# Varying a minibinder against a Xanthomonadales DUF7668 domain-containing protein

The target is a DUF7668 domain-containing protein from Xanthomonadales.

Target sequence: MSDSSEEVAPSDEQQAVPLKWRPALAVAANAFAAGDFTLQGLAGVEPTSASTASQVREYLADYGATLVSLPEETWGSSVCIWSGHHWDVLVDLWTHEEGRSDLVMHAHVAQSDIVSVHAVYVP

Starting binder: QSPLFQLYFAAYKEAYRRYLGPDQPEIDDEEIEKILIAHMNAHPERYDSEEKLKERLRKYRRRQ

A model of the two together, with the target as the first chain:
């Protein structure tokens, strides 16, 4: 039996993405891979604004590669850091064409553990 | 901060601001700096030369 829950304390130092956030982050990224940019009805995930949905959709179309569901390997290179108000989380995205791509999903995670996607882009 | 870091920082800020558009709140420079440092630490091979920055900008220029 393994319980991998991890308390997340505010810190100015970068950290690996806590295990407790990975399901919601993966659900959001996997929705984008399935062509859903609204993130409606996803547990632990806030819906995107219309502006964010459009920008994510358009950025991914311009990027020109096909997102895939996140492999477990993505967590070894994804990071989070405390901003003073929320956690900034950069999740490496993966594509059929590239494997690990140049794209990140930049999310905010509140102290309530609710995930909201801020942007998808190449850093 | 090194000159190389400053080039990546300027490029990251420009990409970030272009993505967010004019009617989104700006993220402050200190927060952008922390995020960039965190990503550089996770991906040191992506950020270790000016030539890699030029390659990144060339690869994605048509999307601008």
């Amino acid at each position: 039996m393994s319980d991998s829950s991890e308390e997340v304390a505010p810190s100015d130092e970068q950290q690996a993405v806590p295990l407790k956030w990975r399901p919601a982050l993966a659900v959001a990224a996997n929705a984008f891979a399935a062509g859903d940019f609204t993130l409606q009805g996803l547990a632990g995930v806030e819906p995107t604004s219309a502006s964010t949905a459009s920008q994510v959709r358009e950025y991914l179309a311009d990027y020109g590669a096909t997102l895939v569901s996140l492999p477990e390997e993505t967590w070894g290179s994804s990071v989070c850091i405390w901003s003073g108000h929320h956690w900034d989380v950069l999740v490496d995205l993966w594509t059929h064409e590239e494997g690990r791509s140049d794209l990140v999903m930049h999310a905010h995670v509140a102290q309530s553990d609710i995930v909201s996607v801020h942007a998808v882009y190449v850093p | 901060q090194s000159p190389l870091f400053q080039l990546y920082f300027a490029a990251y800020k420009e990409a970030y601001r272009r993505y967010l558009g004019p009617d989104q709140p700006e993220i402050d420079d200190e927060e952008i700096e922390k995020i960039l440092i965190a990503h550089m630490n996770a991906h040191p091979e992506r950020y270790d030369s000016e030539e890699k920055l030029k390659e990144r900008l060339r690869k994605y220029r048509r999307r601008q």

All structures and outcomes here are computed predictions, and none is an experimental measurement.

## K34I

The first candidate puts isoleucine in place of the binder's K34, a helix 2 residue that forms a salt bridge with target D12 and rests against I81.

The replacement is predicted to be advantageous and becomes the current lead. I34 only grazes target I81, W82 and S83, and the salt bridge is gone, so these contacts do not explain the gain.

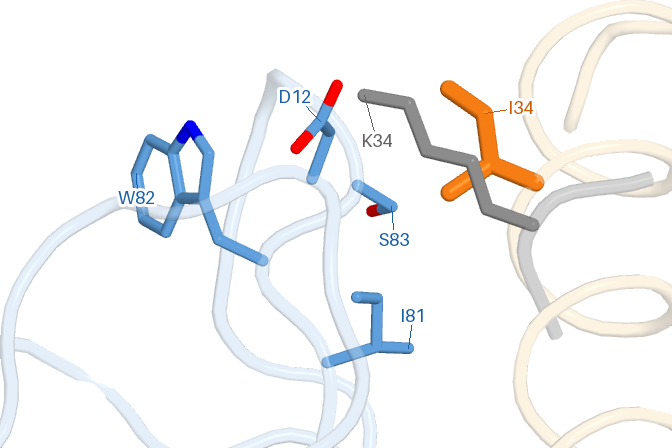
K34I near target D12, I81, W82 and S83, with the old side chain gray, the new one orange and target residues blue. Dashes in these pictures mark polar contacts in a single prediction; some don't hold up in repeat predictions, and the text doesn't count them.

## Y60V

In binder helix 3, Y60 lies against target Y63 and V122. Here it becomes valine.

The change is predicted to be tolerated, and the current lead stays. V60 keeps target V122 and trades Y63 for Y59, suggesting that a smaller nonpolar side chain can suffice.

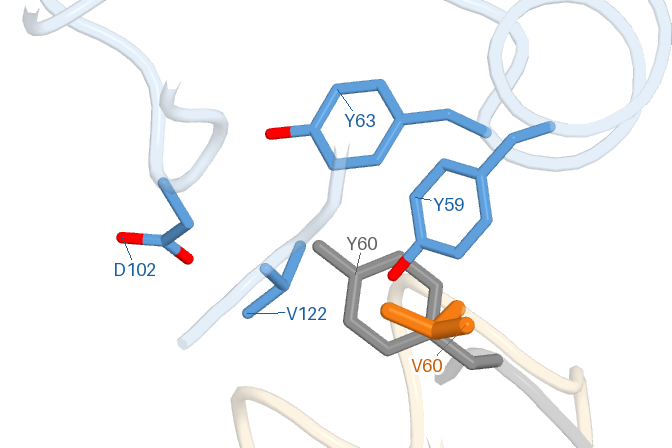
Y60V with target Y59, Y63, D102 and V122.

## L20K

Lysine replaces L20, a binder loop residue that just brushes target H118.

The calculation favors this candidate, and K20 is carried forward. It touches target Q55, H118 and A119 only lightly, but binder P22 now meets target S51, while binder D23 and Q24 hydrogen-bond to target S49 and H118, respectively. The benefit may come from a better-seated loop.

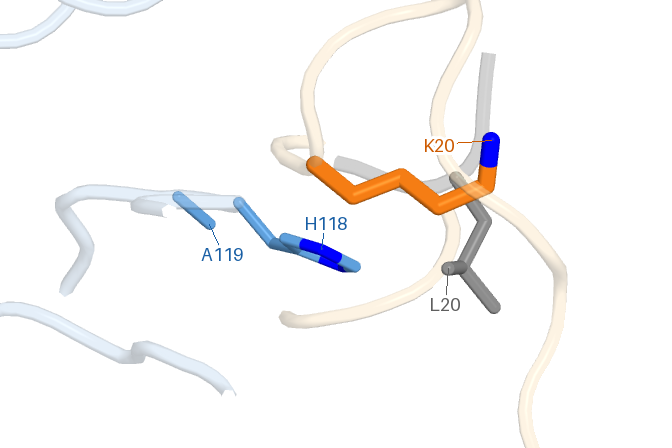
L20K near target H118 and A119, with the old binder laid onto the new pose.

## Y19W/Y47F

Two binder tyrosines change: Y19 in helix 1, which contacts target Y59 and Y121, and loop residue Y47, which skims target P123.

The modelled interaction gets much weaker, and the pair is dropped. W19 adds target Q55, F47 has no stable contact, and binder Y16 loses target H106 and Y121. The bulkier tryptophan may disturb helix 1, though either replacement could be responsible.

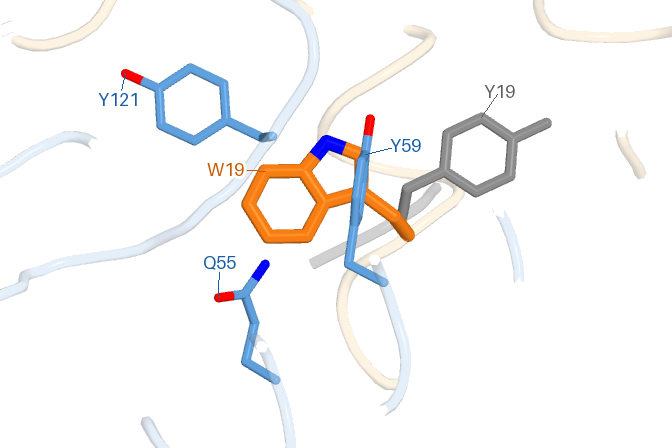
Y19W with target Q55, Y59 and Y121, the old binder overlaid on the new pose.

## R46Y

Binder loop residue R46 forms a salt bridge with target D102 and hydrogen-bonds to its backbone. This candidate makes it tyrosine.

The result is a predicted loss, so arginine stays. Y46 makes only glancing contact with target R100, S101 and D102. A neutral ring probably suits this charged patch less well.

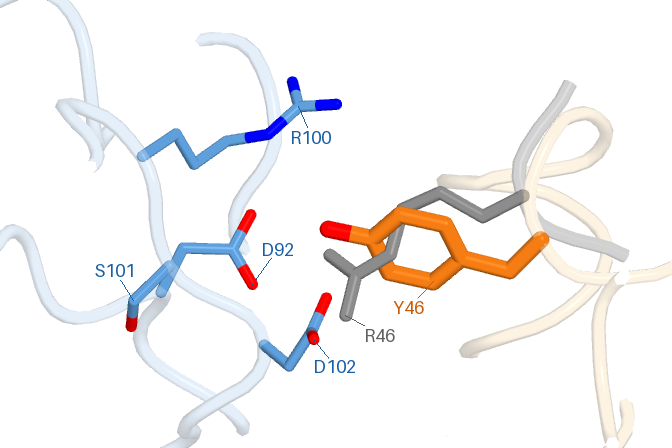
R46Y with target D92, R100, S101 and D102.

## R46L

The same binder arginine, paired with target D102, now becomes leucine.

By the model, this candidate is less likely to bind than the current lead, and it is set aside. L46 finds no lasting target partner, plausibly because its side chain offers neither charge nor hydrogen bonds.

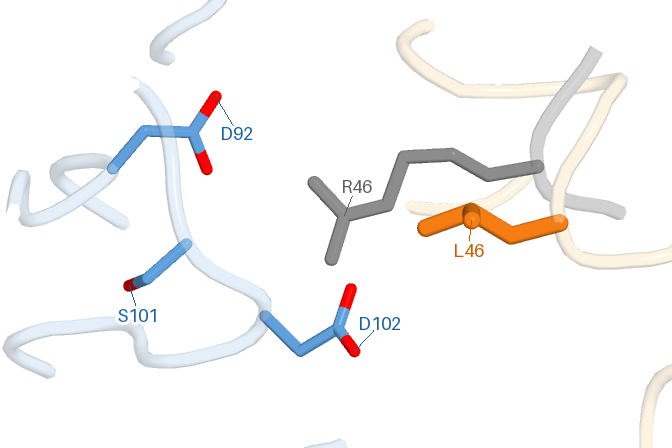
R46L with target D92, S101 and D102.

## Y19N/G21A

Binder Y19, lying against target Y59 and Y121, becomes asparagine. Binder loop residue G21, which shares a backbone-to-backbone hydrogen bond with target H118, becomes alanine.

Together they give a predicted gain and join the current lead. N19 keeps both target tyrosines, A21 settles against target S51, T52 and Q55, and binder Q24 gains a hydrogen bond to the backbone of target V117. The added methyl may help seat the loop, but neither replacement is tested alone.

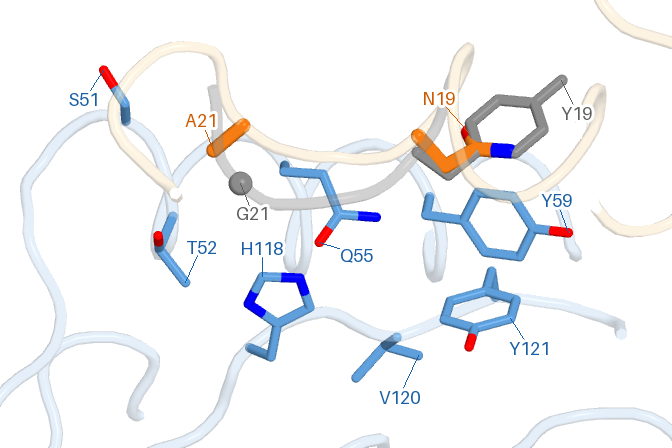
Y19N/G21A among target S51, T52, Q55, Y59, H118 and Y121.

## I35V/Y60W

Valine replaces binder I35, which sits against target D88 and L90 from helix 2. Tryptophan replaces binder Y60, which now hydrogen-bonds to target Y63 and D102 and touches V122.

The calculation strongly disfavors the pair, and neither is kept. V35 retains its partners and adds target H106, whereas W60 merely brushes target Y59. A poor fit of the larger ring is plausible, although valine may contribute.

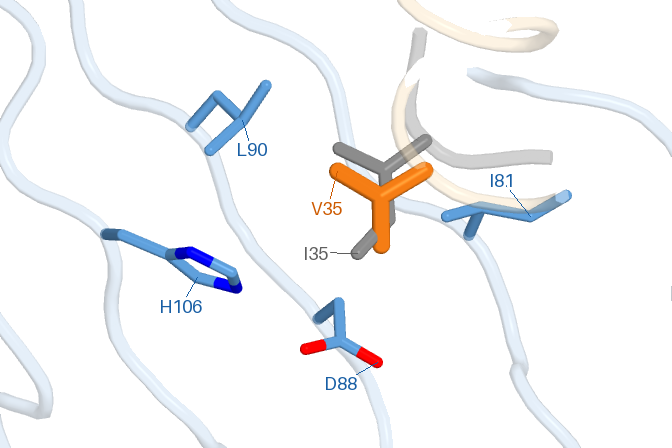
I35V with target I81, D88, L90 and H106.

## Y47R

Binder Y47, in faint contact with target P123, becomes arginine.

This is predicted to be severely damaging, so tyrosine remains. R47 holds no consistent target contact, and the hydrogen bonds from binder H39 to target D92 and from binder Y60 to target Y63 disappear. Y47 may support the binder's own shape, which would also fit the result for Y19W/Y47F.

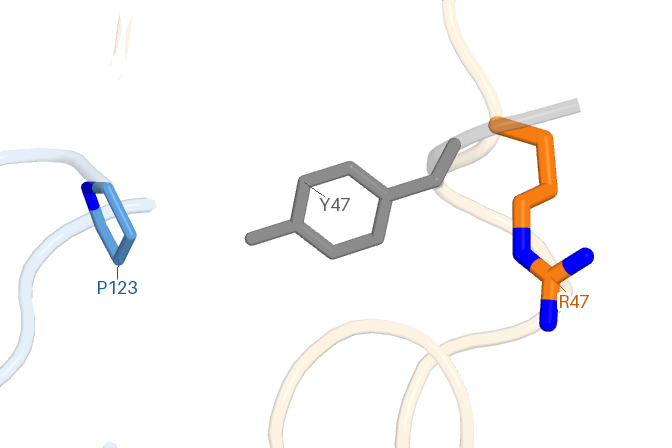
Y47R beside target P123.

## D23Y/R46K

Two binder loop residues change: D23, hydrogen-bonded to target S49, and R46, which in the current lead leans on target P123.

A large predicted loss follows, and the current lead stands. K46 forms a salt bridge with target D102 and Y23 meets target S51, but the S49 bond goes and binder A21 loses target S51 and T52. Disruption of the loop around position 23 may outweigh the new salt bridge, though the two effects cannot be separated.

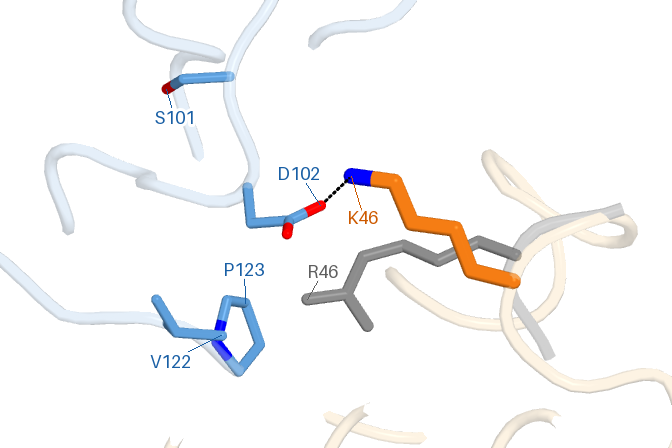
R46K with target S101, D102, V122 and P123.

## Q24R/Y60R

Arginine replaces both binder Q24, whose hydrogen bonds reach target T52, V117 and H118, and binder Y60, which contacts target Y63, D102 and V122.

The model rates this candidate far less likely to bind, and it is discarded. R24 scarcely reaches target Q55, while R60 hydrogen-bonds through its backbone to target Y59. The binder shifts, and its Y16 loses target H118 and Y121. Removing two sets of polar contacts together probably unsettles the pose.

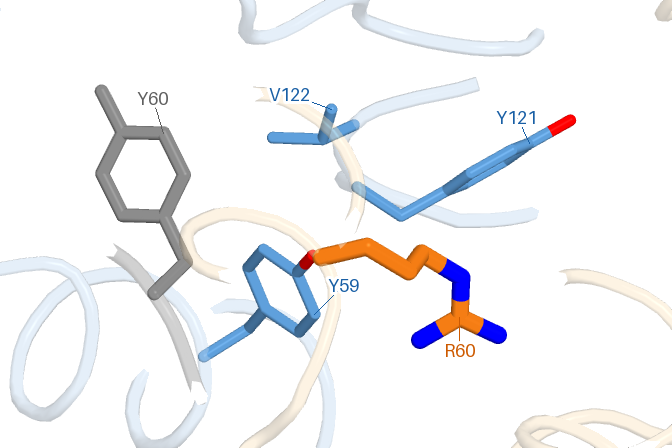
Y60R near target Y59, Y121 and V122, with the old binder superimposed on the new pose.

## A38N

A38, in binder helix 2, nestles against target Q14 and V79. It becomes asparagine.

The modelled interaction weakens sharply, so alanine is retained. N38 hydrogen-bonds to the backbone of target Q14 and touches I81, but leaves V79, and binder I35 loses target L90. A larger, polar side chain seems to spoil the helix's fit despite the added bond.

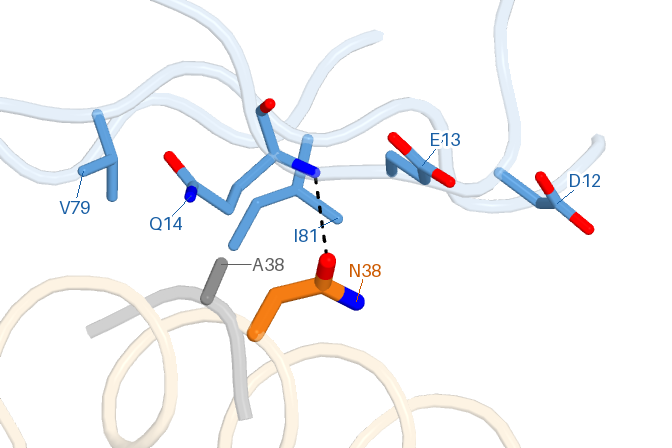
A38N with target D12, E13, Q14, V79 and I81.

## I32A/I34K

In binder helix 2, I32, which has no regular target partner, becomes alanine. Binder I34, now against target I81, returns to lysine.

The pair is favored by the calculation and becomes the current lead. A32 stays clear of the target, while K34 keeps I81 and hydrogen-bonds to the backbone of target W82. That bond may help, but isoleucine was favored here earlier, so the gain could depend on A32 or the intervening replacements.

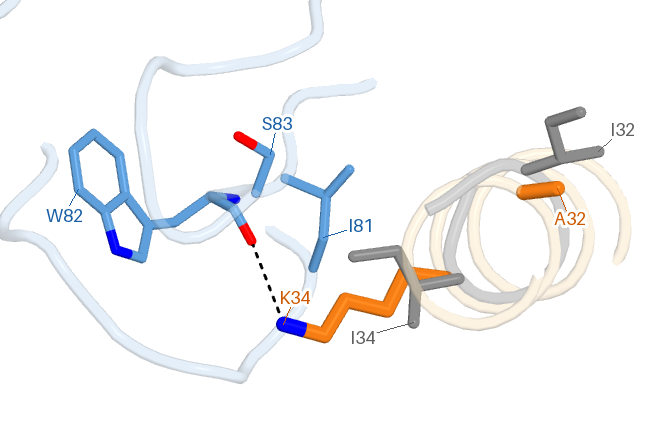
I32A/I34K with target I81, W82 and S83.

## N19D/K34R

Aspartate replaces binder N19, which touches target Y59 and Y121 and bonds through its backbone to Q55. Arginine replaces binder K34, the partner of target I81 and W82.

This candidate is predicted to be damaging and goes no further. Both hydrogen bonds survive, but D19 loses target Y121 and R34 loses target I81. Either loss of packing could account for the outcome.

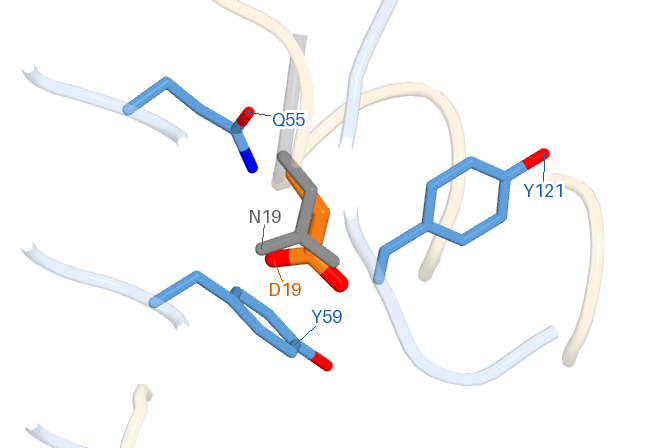
N19D with target Q55, Y59 and Y121.

## I37V

I37, in binder helix 2, lightly touches target Q14 and is shortened to valine.

The modelled interaction is essentially unchanged, as is the current lead. V37 makes the same marginal contact, so the missing carbon probably contributes little.

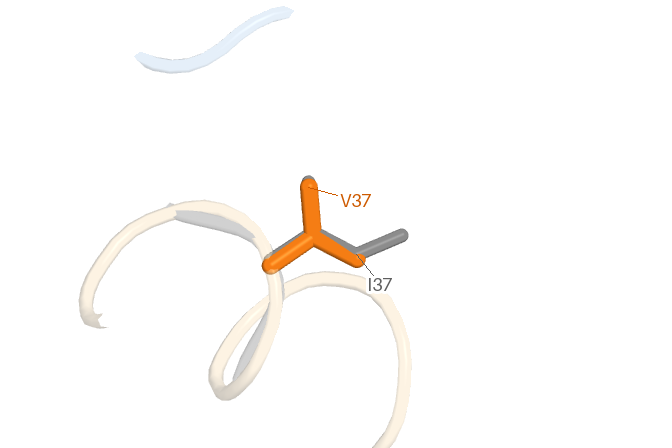
I37V, with no target residue close enough to be drawn.

## N19Q/N41E

Binder N19, beside target Q55, Y59 and Y121, becomes glutamine. N41 in binder helix 2, hydrogen-bonded to target Q14, becomes glutamate.

The pair is predicted to be tolerated but does not displace the current lead. Q19 hydrogen-bonds to target Q55 and keeps both tyrosines, while E41 loses its bond to Q14. The effects may cancel, or both may be small.

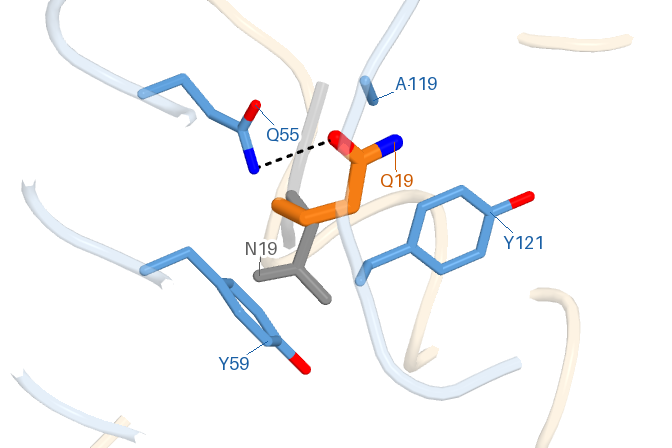
N19Q with target Q55, Y59, A119 and Y121.

## Y12Q/H43Y

Glutamine replaces Y12 in binder helix 1, which hydrogen-bonds to target Y121 and lies against it and P123. Tyrosine replaces binder loop residue H43, which hydrogen-bonds to target D92 and the S77 backbone.

The predicted loss is large, and neither is adopted. Q12 has no persistent target contact, Y43 touches target S77, D92 and R100 without those bonds, and binder Y16 loses target H118. Either original residue, or both, may be an anchor.

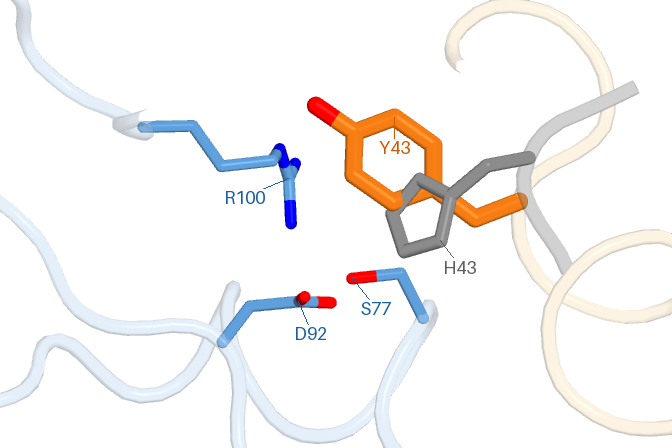
H43Y with target S77, D92 and R100.

## Y19N/L20K/G21A/I32A

The best design overall carries these four replacements, with position 34 back to lysine. The calculation strongly favors it over the start, and its interface is predicted with confidence.

Final binder: QSPLFQLYFAAYKEAYRRNKAPDQPEIDDEEAEKILIAHMNAHPERYDSEEKLKERLRKYRRRQ

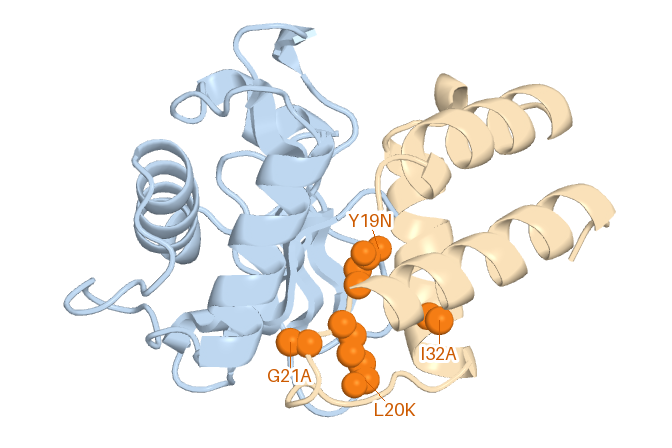
The final complex, with the target pale blue, the binder pale orange and side chains that differ from the start as orange spheres.

## What this target wants from a binder

The predictions favor a binder whose aromatic Y12 and Y16 cover target H106, H118, Y121 and P123, although neither is varied alone. Just beyond them, they favor K20 and the combination of N19 with A21, with the polar D23 and Q24 hydrogen-bonding to target S49, T52 and H118.

Along binder helix 2, the favored design sets I35 and H39 against target L90, and a small A38 against target Q14 and V79. In the following loop, H43 hydrogen-bonds to target S77 and D92, arginine is preferred to tyrosine or leucine at 46, and tyrosine to arginine at 47. Binder positions 37 and 60 tolerate valine, while the preference at 34 remains unsettled.

The predictions argue most directly against A38N, Y47R, R46Y and R46L. Tryptophan at binder position 19 or 60, tyrosine at 23 and arginine at 24 or 60 also warrant caution, though they are disfavored only as members of pairs.